# Shaping a minibinder for an integron gene cassette protein

A single tryptophan lies in the binding site of this integron gene cassette protein from Desulfovibrionaceae, along with a cysteine-rich stretch and the tail of the chain. All structures and binding effects described here come from computation, and none has been observed in an experiment.

Target sequence: MNDIRITATLSLDEKHPDDAYLDFNLSVDGQYLHEVNVYVDPVALVTSSTISGEFFIYTCDCGNPACQGIDDGVVISHTPDSVIWRLKNPISWPTDEPRPDWAHDAEFTFSKANYVQQVATSLDHAKRLVKGFRPSNKIWVGPDLTIEGLLALEMPMHGGFFVPEPDEYAVH

Starting binder, 78 residues: MSLLEGDRHRKEKLLAHYRKVLEEQRRDPSLTFNVFDRLPGGIVKNTTKDGAEGRRIYNAKVAVTEAEIAALRAEEAQ

Backbone model:
Amino acid sequence: MNDIRITATLSLDEKHPDDAYLDFNLSVDGQYLHEVNVYVDPVALVTSSTISGEFFIYTCDCGNPACQGIDDGVVISHTPDSVIWRLKNPISWPTDEPRPDWAHDAEFTFSKANYVQQVATSLDHAKRLVKGFRPSNKIWVGPDLTIEGLLALEMPMHGGFFVPEPDEYAVH
Amino acid sequence: MSLLEGDRHRKEKLLAHYRKVLEEQRRDPSLTFNVFDRLPGGIVKNTTKDGAEGRRIYNAKVAVTEAEIAALRAEEAQ
Repeated sequence: MNDIRITATLSLDEKHPDDAYLDFNLSVDGQYLHEVNVYVDPVALVTSSTISGEFFIYTCDCGNPACQGIDDGVVISHTPDSVIWRLKNPISWPTDEPRPDWAHDAEFTFSKANYVQQVATSLDHAKRLVKGFRPSNKIWVGPDLTIEGLLALEMPMHGGFFVPEPDEYAVH
Repeated sequence: MSLLEGDRHRKEKLLAHYRKVLEEQRRDPSLTFNVFDRLPGGIVKNTTKDGAEGRRIYNAKVAVTEAEIAALRAEEAQ
């Protein structure tokens, strides 16, 4: 099983200390899958936790992934216990640098519990950072996302109630 | 950089990308255009367009983005 880690951070600009930038940082097995800075999309992360498909998990802060040299989405599939990522090419890599060994037709398999936990925990942390920042309307959260949209974003729920950790309660 | 300046810079990056694609296609008319749509939930749709239709779409993207940048510059001057 591969390990996914997602953290949320709020960064400030010294020249404009009332302005903040929300970023999600994502690593696989302790490594970033990109060399150049990218936008990690929390909406795609949340959706991919239950729905199989092709997602721009990585994109550009301008709203168009091709602008950052990202021509393919992450192909994400689900088994009962796993989330599987397939990458055709490395995410946003300098054309004049050697590609890493993992970059050609890479496949990563995450436990579903860990994937859901990392997405849920990072989203919850991002919401707390945004709610705690003043002035609250001075936060950039994404090219196609508003602060209201981020705060309304929720993990899929079984039965419409809080299910903190599915495996934790399912053993009962 | 202020959030308003940041918005303009991101649009300028996007404009530069559209212009680069148009120039590459001008130099090699056999190239097709990729049109990316972000569906609900961040799901990817990429549609390939031929030269004539792709050029029309990208020229429209340039015009819209130029107008957005002009509006942001005007707001920054306030």

Each candidate is compared with the parent sequence, meaning the best design so far.

## The first helix, the strand and its loop

What does G6->R + D37->Y do? Neither binder residue, G6 in the first helix or D37 in the first strand, has a steady target contact. The result is a large predicted loss, and the parent sequence stays. R6 forms a salt bridge with target D13 and lies against Y21, while Y37 meets target V171. Binder F36 and R38 gain backbone hydrogen bonds to target H172 and A170. These added contacts do not explain the loss.

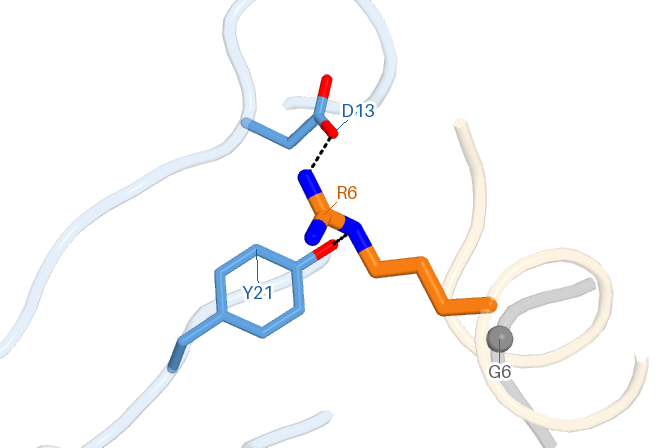
G6->R near target D13 and Y21, with the old side chain gray, the new one orange and target residues blue. Dashes in these pictures mark polar contacts in a single prediction; the description keeps to bonds found in a majority of the models.

How does G41->F fare? This binder loop glycine makes a backbone hydrogen bond to target T47. The candidate comes out far ahead in the prediction and becomes the parent sequence. F41 keeps that bond but shows no new steady contact, and binder I43 leaves target F55, so the contacts leave the gain unexplained.

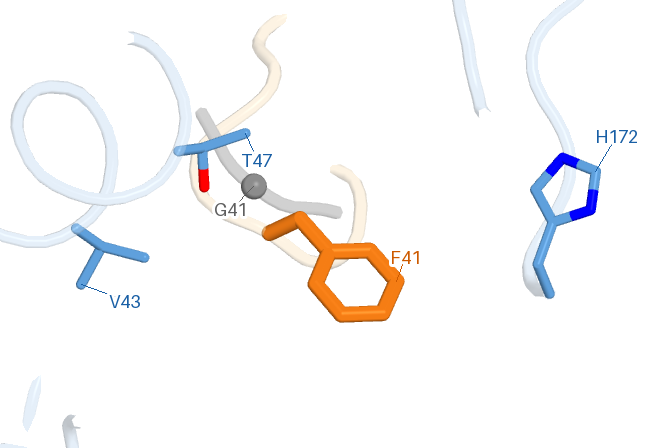
G41->F beside target V43, T47 and H172.

What about G6->R + K20->R? Both positions are in the binder's first helix, without steady contacts. Predicted affinity holds level, and neither mutation is kept. R6 pairs with target D13 and hydrogen-bonds to Y21, binder R10 gains a salt bridge to target D61, and R20 stays clear of the target. Arginine at position 6 thus appears tolerable here, without evident benefit.

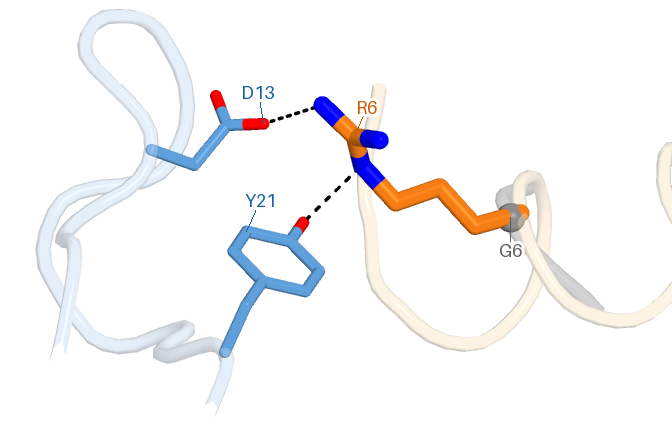
G6->R with target D13 and Y21.

Where does D37->Y + L39->T land? Binder D37 has no steady partner, and L39, in the following loop, rests against target Y169. The candidate ranks higher, and both mutations enter the parent sequence. The pose shifts: Y37 meets target V171, while T39 only grazes V43 and Y169. Binder Y18 reaches target H172, and F36 adds contact with N64 and a backbone hydrogen bond to H172, though binder V44 leaves target F56. A better fit along the target's tail may be responsible, but the gain belongs to the pair.

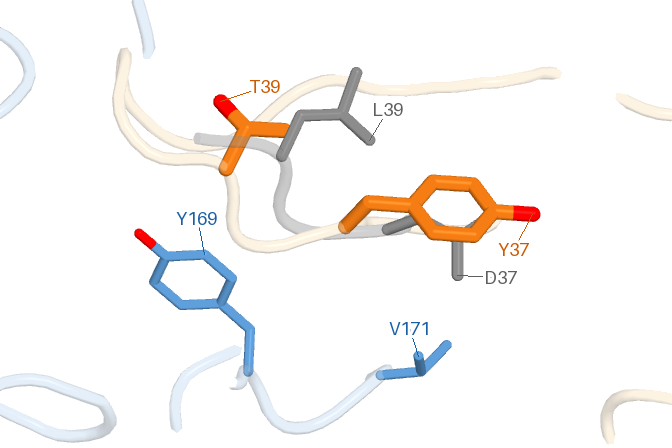
L39->T and D37->Y with target Y169 and V171.

## The second helix and the binder's N-terminus

Does V64->A matter? Binder V64, in the second helix, makes no steady target contact. The ranking is essentially unchanged, and valine stays. Alanine makes no contact either, which probably accounts for the result, although binder Y18 loses touch with target H172.

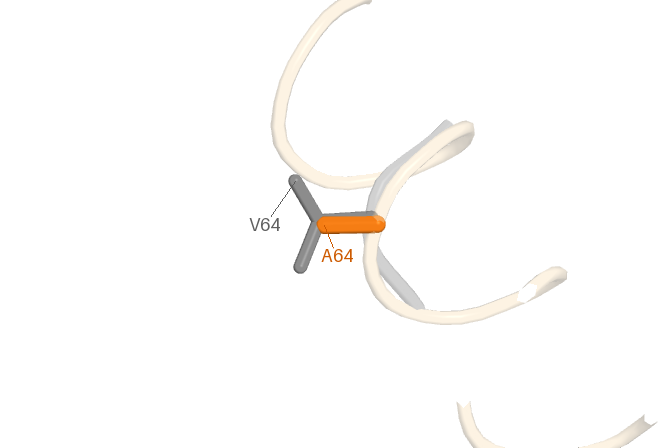
V64->A, with no target residue close enough to be drawn.

What follows from L3->M? Binder L3, at the start of the first helix, sits against target D19, Y21, K138 and I139, with a backbone hydrogen bond to D19. The candidate ties in the prediction and is not adopted. Methionine retains these contacts and reaches target W140, while binder M1 loses its bond to Y21. Either flexible or branched hydrophobic bulk seems to suit this patch.

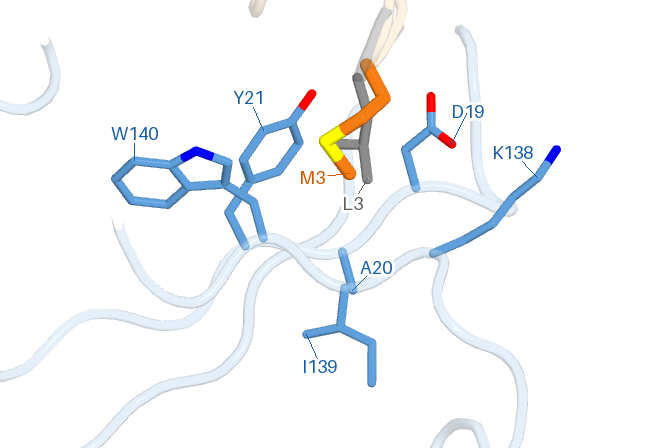
L3->M among target D19, A20, Y21, K138, I139 and W140.

What happens with M1->V + F36->I? Binder M1 bonds through its backbone to target D13 and Y21. F36, in the first strand, lies against target F56, N64, P65 and A66 and shares a backbone hydrogen bond with H172. Predicted affinity falls, so the parent sequence stands. V1 preserves both bonds, but I36 touches only P65. Losing the broad aromatic surface is the likelier cause, though this pair cannot separate the mutations.

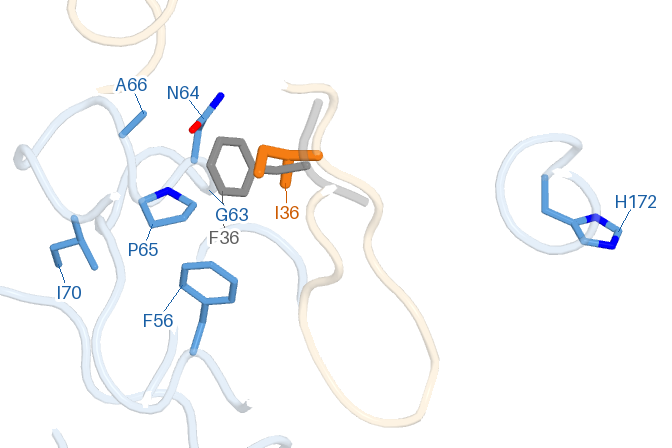
F36->I with target F56, G63, N64, P65, A66, I70 and H172.

And M1->N alone? The methionine contributes backbone bonds to target D13 and Y21. The candidate ranks about the same and is set aside. N1 merely brushes target K138. Binder S2 trades its backbone bond to target H16 for a hydrogen bond to D19, L3 loses its bond to D19, and Y18 leaves H172. The binder's tip appears able to rearrange at little cost.

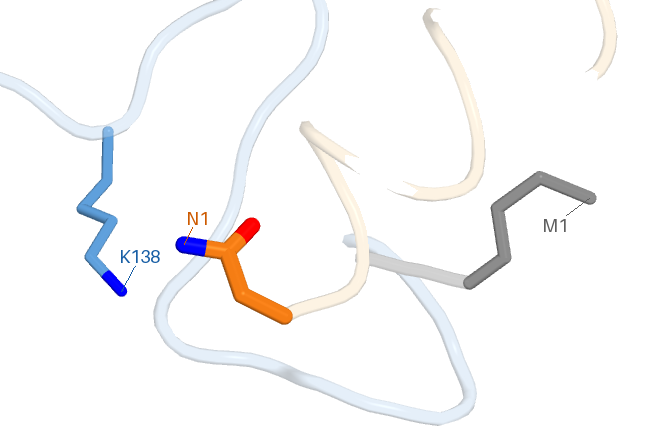
M1->N near target K138, with the old binder laid onto the new pose.

How does S2->N compare? Binder S2 touches target H16 and hydrogen-bonds to it through the backbone. There is no clear predicted gain or loss, and serine remains. Asparagine keeps the contact without the bond, suggesting that this bond contributes little.

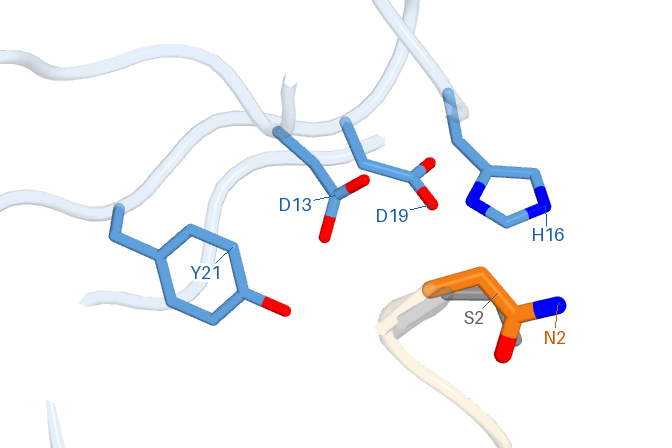
S2->N with target D13, H16, D19 and Y21.

## Along the target's tail

What does the reversal F41->G do? In the current parent sequence, binder F41 lies against target T47, F161 and V163, besides bonding to T47 through its backbone. Predicted affinity is about unchanged, and F41 stays. Glycine keeps only the bond. Binder Y37 and P40 lose contact with target V171 and Y169, and S2 loses its bond to H16. The earlier benefit of phenylalanine may depend on the surrounding sequence or pose.

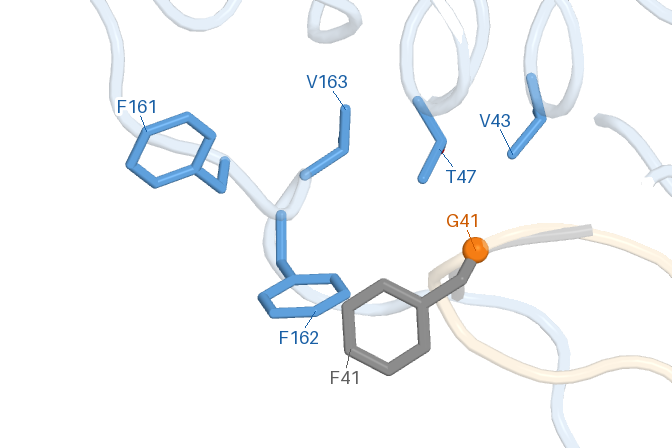
F41->G with target V43, T47, F161, F162 and V163.

What of another reversal, Y37->D? Binder Y37 leans on target V171. The candidate comes out level in the prediction, and tyrosine is retained. D37 has no steady partner, binder Y18 and P40 leave target H172 and Y169, and F36 loses its backbone bond to H172. These contacts seem dispensable, which hints that L39->T matters in the earlier paired gain.

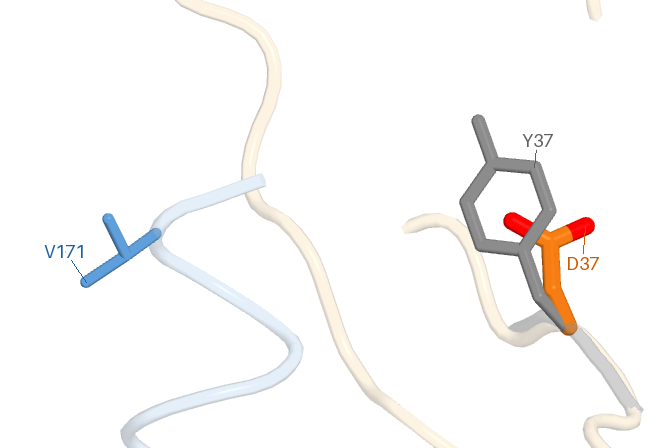
Y37->D beside target V171.

How does Y18->F + F41->I rank? Binder Y18, in the first helix, touches target H172, and F41 covers T47, F161 and V163. It ranks alongside the parent sequence, which stays. F18 just skims target N64, while I41 keeps only the contact and backbone bond with T47. Neither the hydroxyl at 18 nor the ring at 41 looks essential.

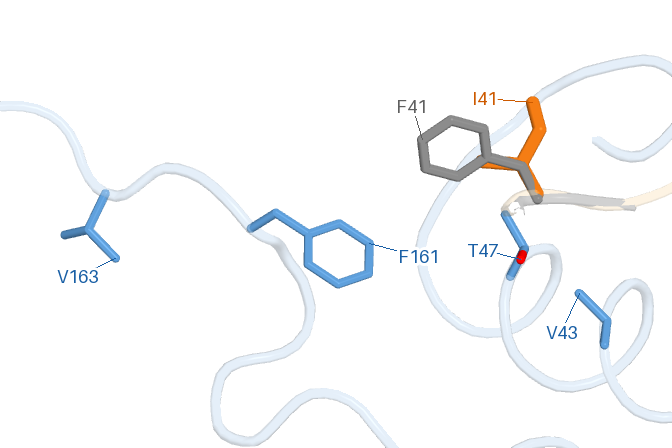
F41->I with target V43, T47, F161 and V163.

What comes of V35->I + F41->W? Binder V35, in the first strand, hardly reaches target H172, while F41 meets T47, F161 and V163. The prediction shows no real change, and neither mutation is carried forward. I35 has no steady contact, and W41 holds only T47. Binder Y18 and F36 lose their links to target H172, and Y37 leaves V171. The larger ring apparently finds nothing extra to grip.

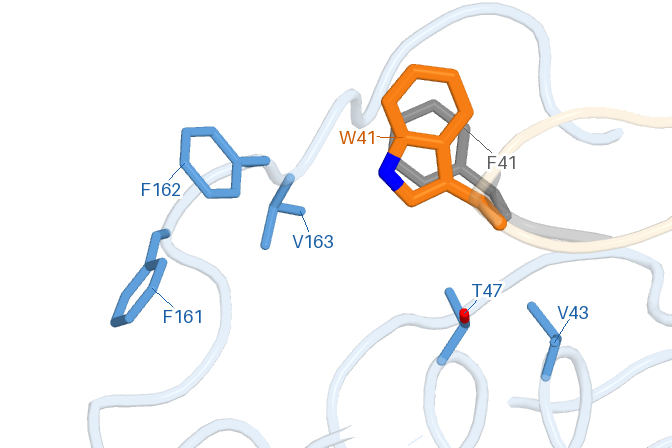
F41->W with target V43, T47, F161, F162 and V163.

## The cysteine-rich stretch and neighboring surfaces

What is the effect of F36->Q? The binder's ring contacts target F56, N64, P65 and A66, and its backbone bonds to H172. Predicted affinity falls steeply, and F36 stays. The candidate cannot be placed on the target with confidence, so its contacts are unknown. A flexible, polar amide is probably a poor replacement for a flat ring on this largely nonpolar surface.

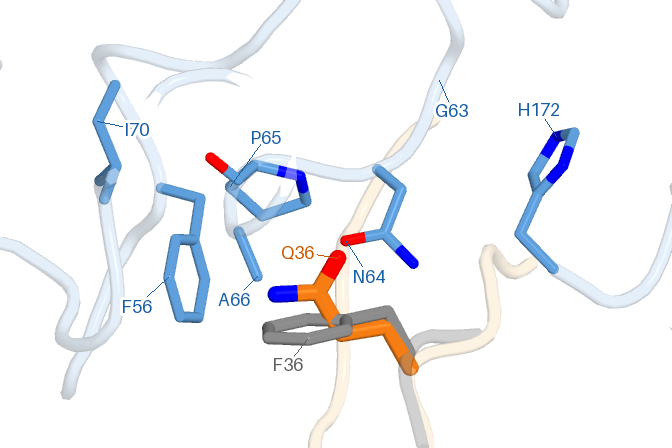
F36->Q, laid onto the earlier design's pose, with target F56, G63, N64, P65, A66, I70 and H172.

How does H17->V + F36->R fare? Binder H17, in the first helix, rests on target A66 and C67, next to the surface that F36 covers. The candidate comes out far behind in the prediction and is dropped. No reliable binding arrangement emerges. A charge in place of the ring could be enough, given the glutamine result, but the share due to H17->V is unknown.

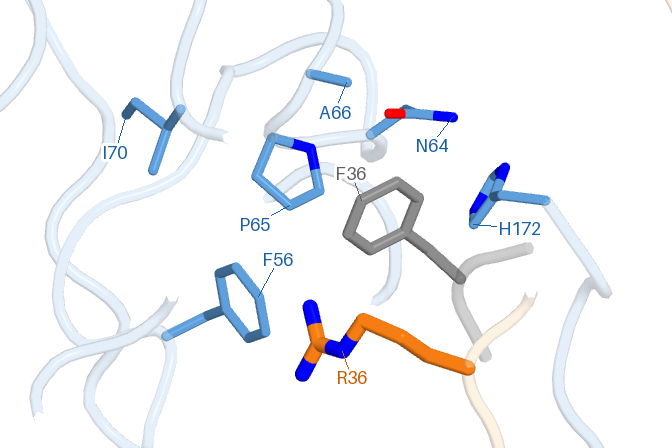
F36->R, laid onto the earlier design's pose, with target F56, N64, P65, A66, I70 and H172.

What does F41->Y change? Binder F41 touches target T47, F161 and V163. Predicted affinity holds steady, and the parent sequence is kept. Tyrosine reproduces those contacts and the backbone bond to T47, so its hydroxyl seems to be accommodated without adding anything.

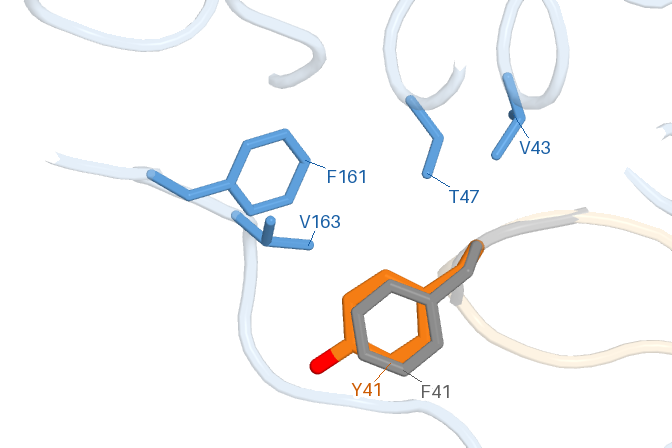
F41->Y with target V43, T47, F161 and V163.

## What this target wants

The best design carries D37->Y + L39->T + G41->F. It ranks far higher than the start, with a confidently predicted interface.

Final binder: MSLLEGDRHRKEKLLAHYRKVLEEQRRDPSLTFNVFYRTPFGIVKNTTKDGAEGRRIYNAKVAVTEAEIAALRAEEAQ

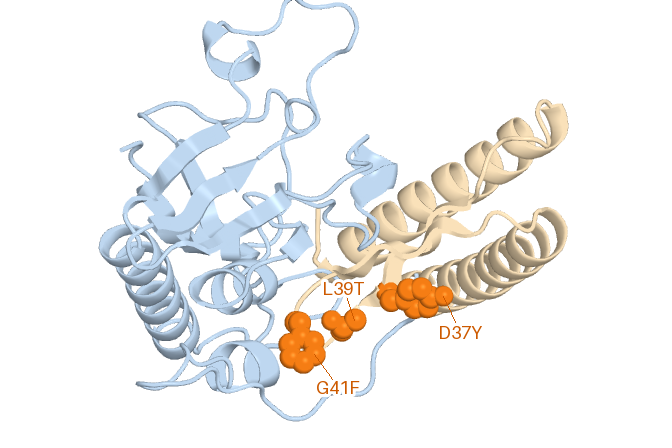
The final complex, with the target pale blue, the binder pale orange and side chains that differ from the start as orange spheres.

Above all, the predictions favor phenylalanine at binder position 36, against target F56, N64, P65 and A66. Glutamine alone brings a large predicted loss, and candidates carrying isoleucine or arginine with a second mutation also rank lower.

Along the target's tail, they favor binder Y37 and T39 together, although tyrosine can revert at little cost. Phenylalanine at binder 41 brings a large predicted gain in the starting context. Later, glycine, isoleucine, tryptophan and tyrosine all appear tolerated, each keeping the backbone bond to target T47. Binder position 3 accepts leucine or methionine, and positions 1 and 2 accept asparagine.

The modelled interface also uses binder R10 against target W140, L14 against C62, H17 against A66 and C67, and I43 against F56 and P65. Salt bridges join binder K13, R38 and K45 to target D61, D41 and D72, respectively. None of these binder positions is tested alone.

The predictions argue against polar or charged replacements for binder F36, and against assuming that extra contacts help: arginine at binder position 6 adds a salt bridge, yet neither candidate carrying it ranks higher.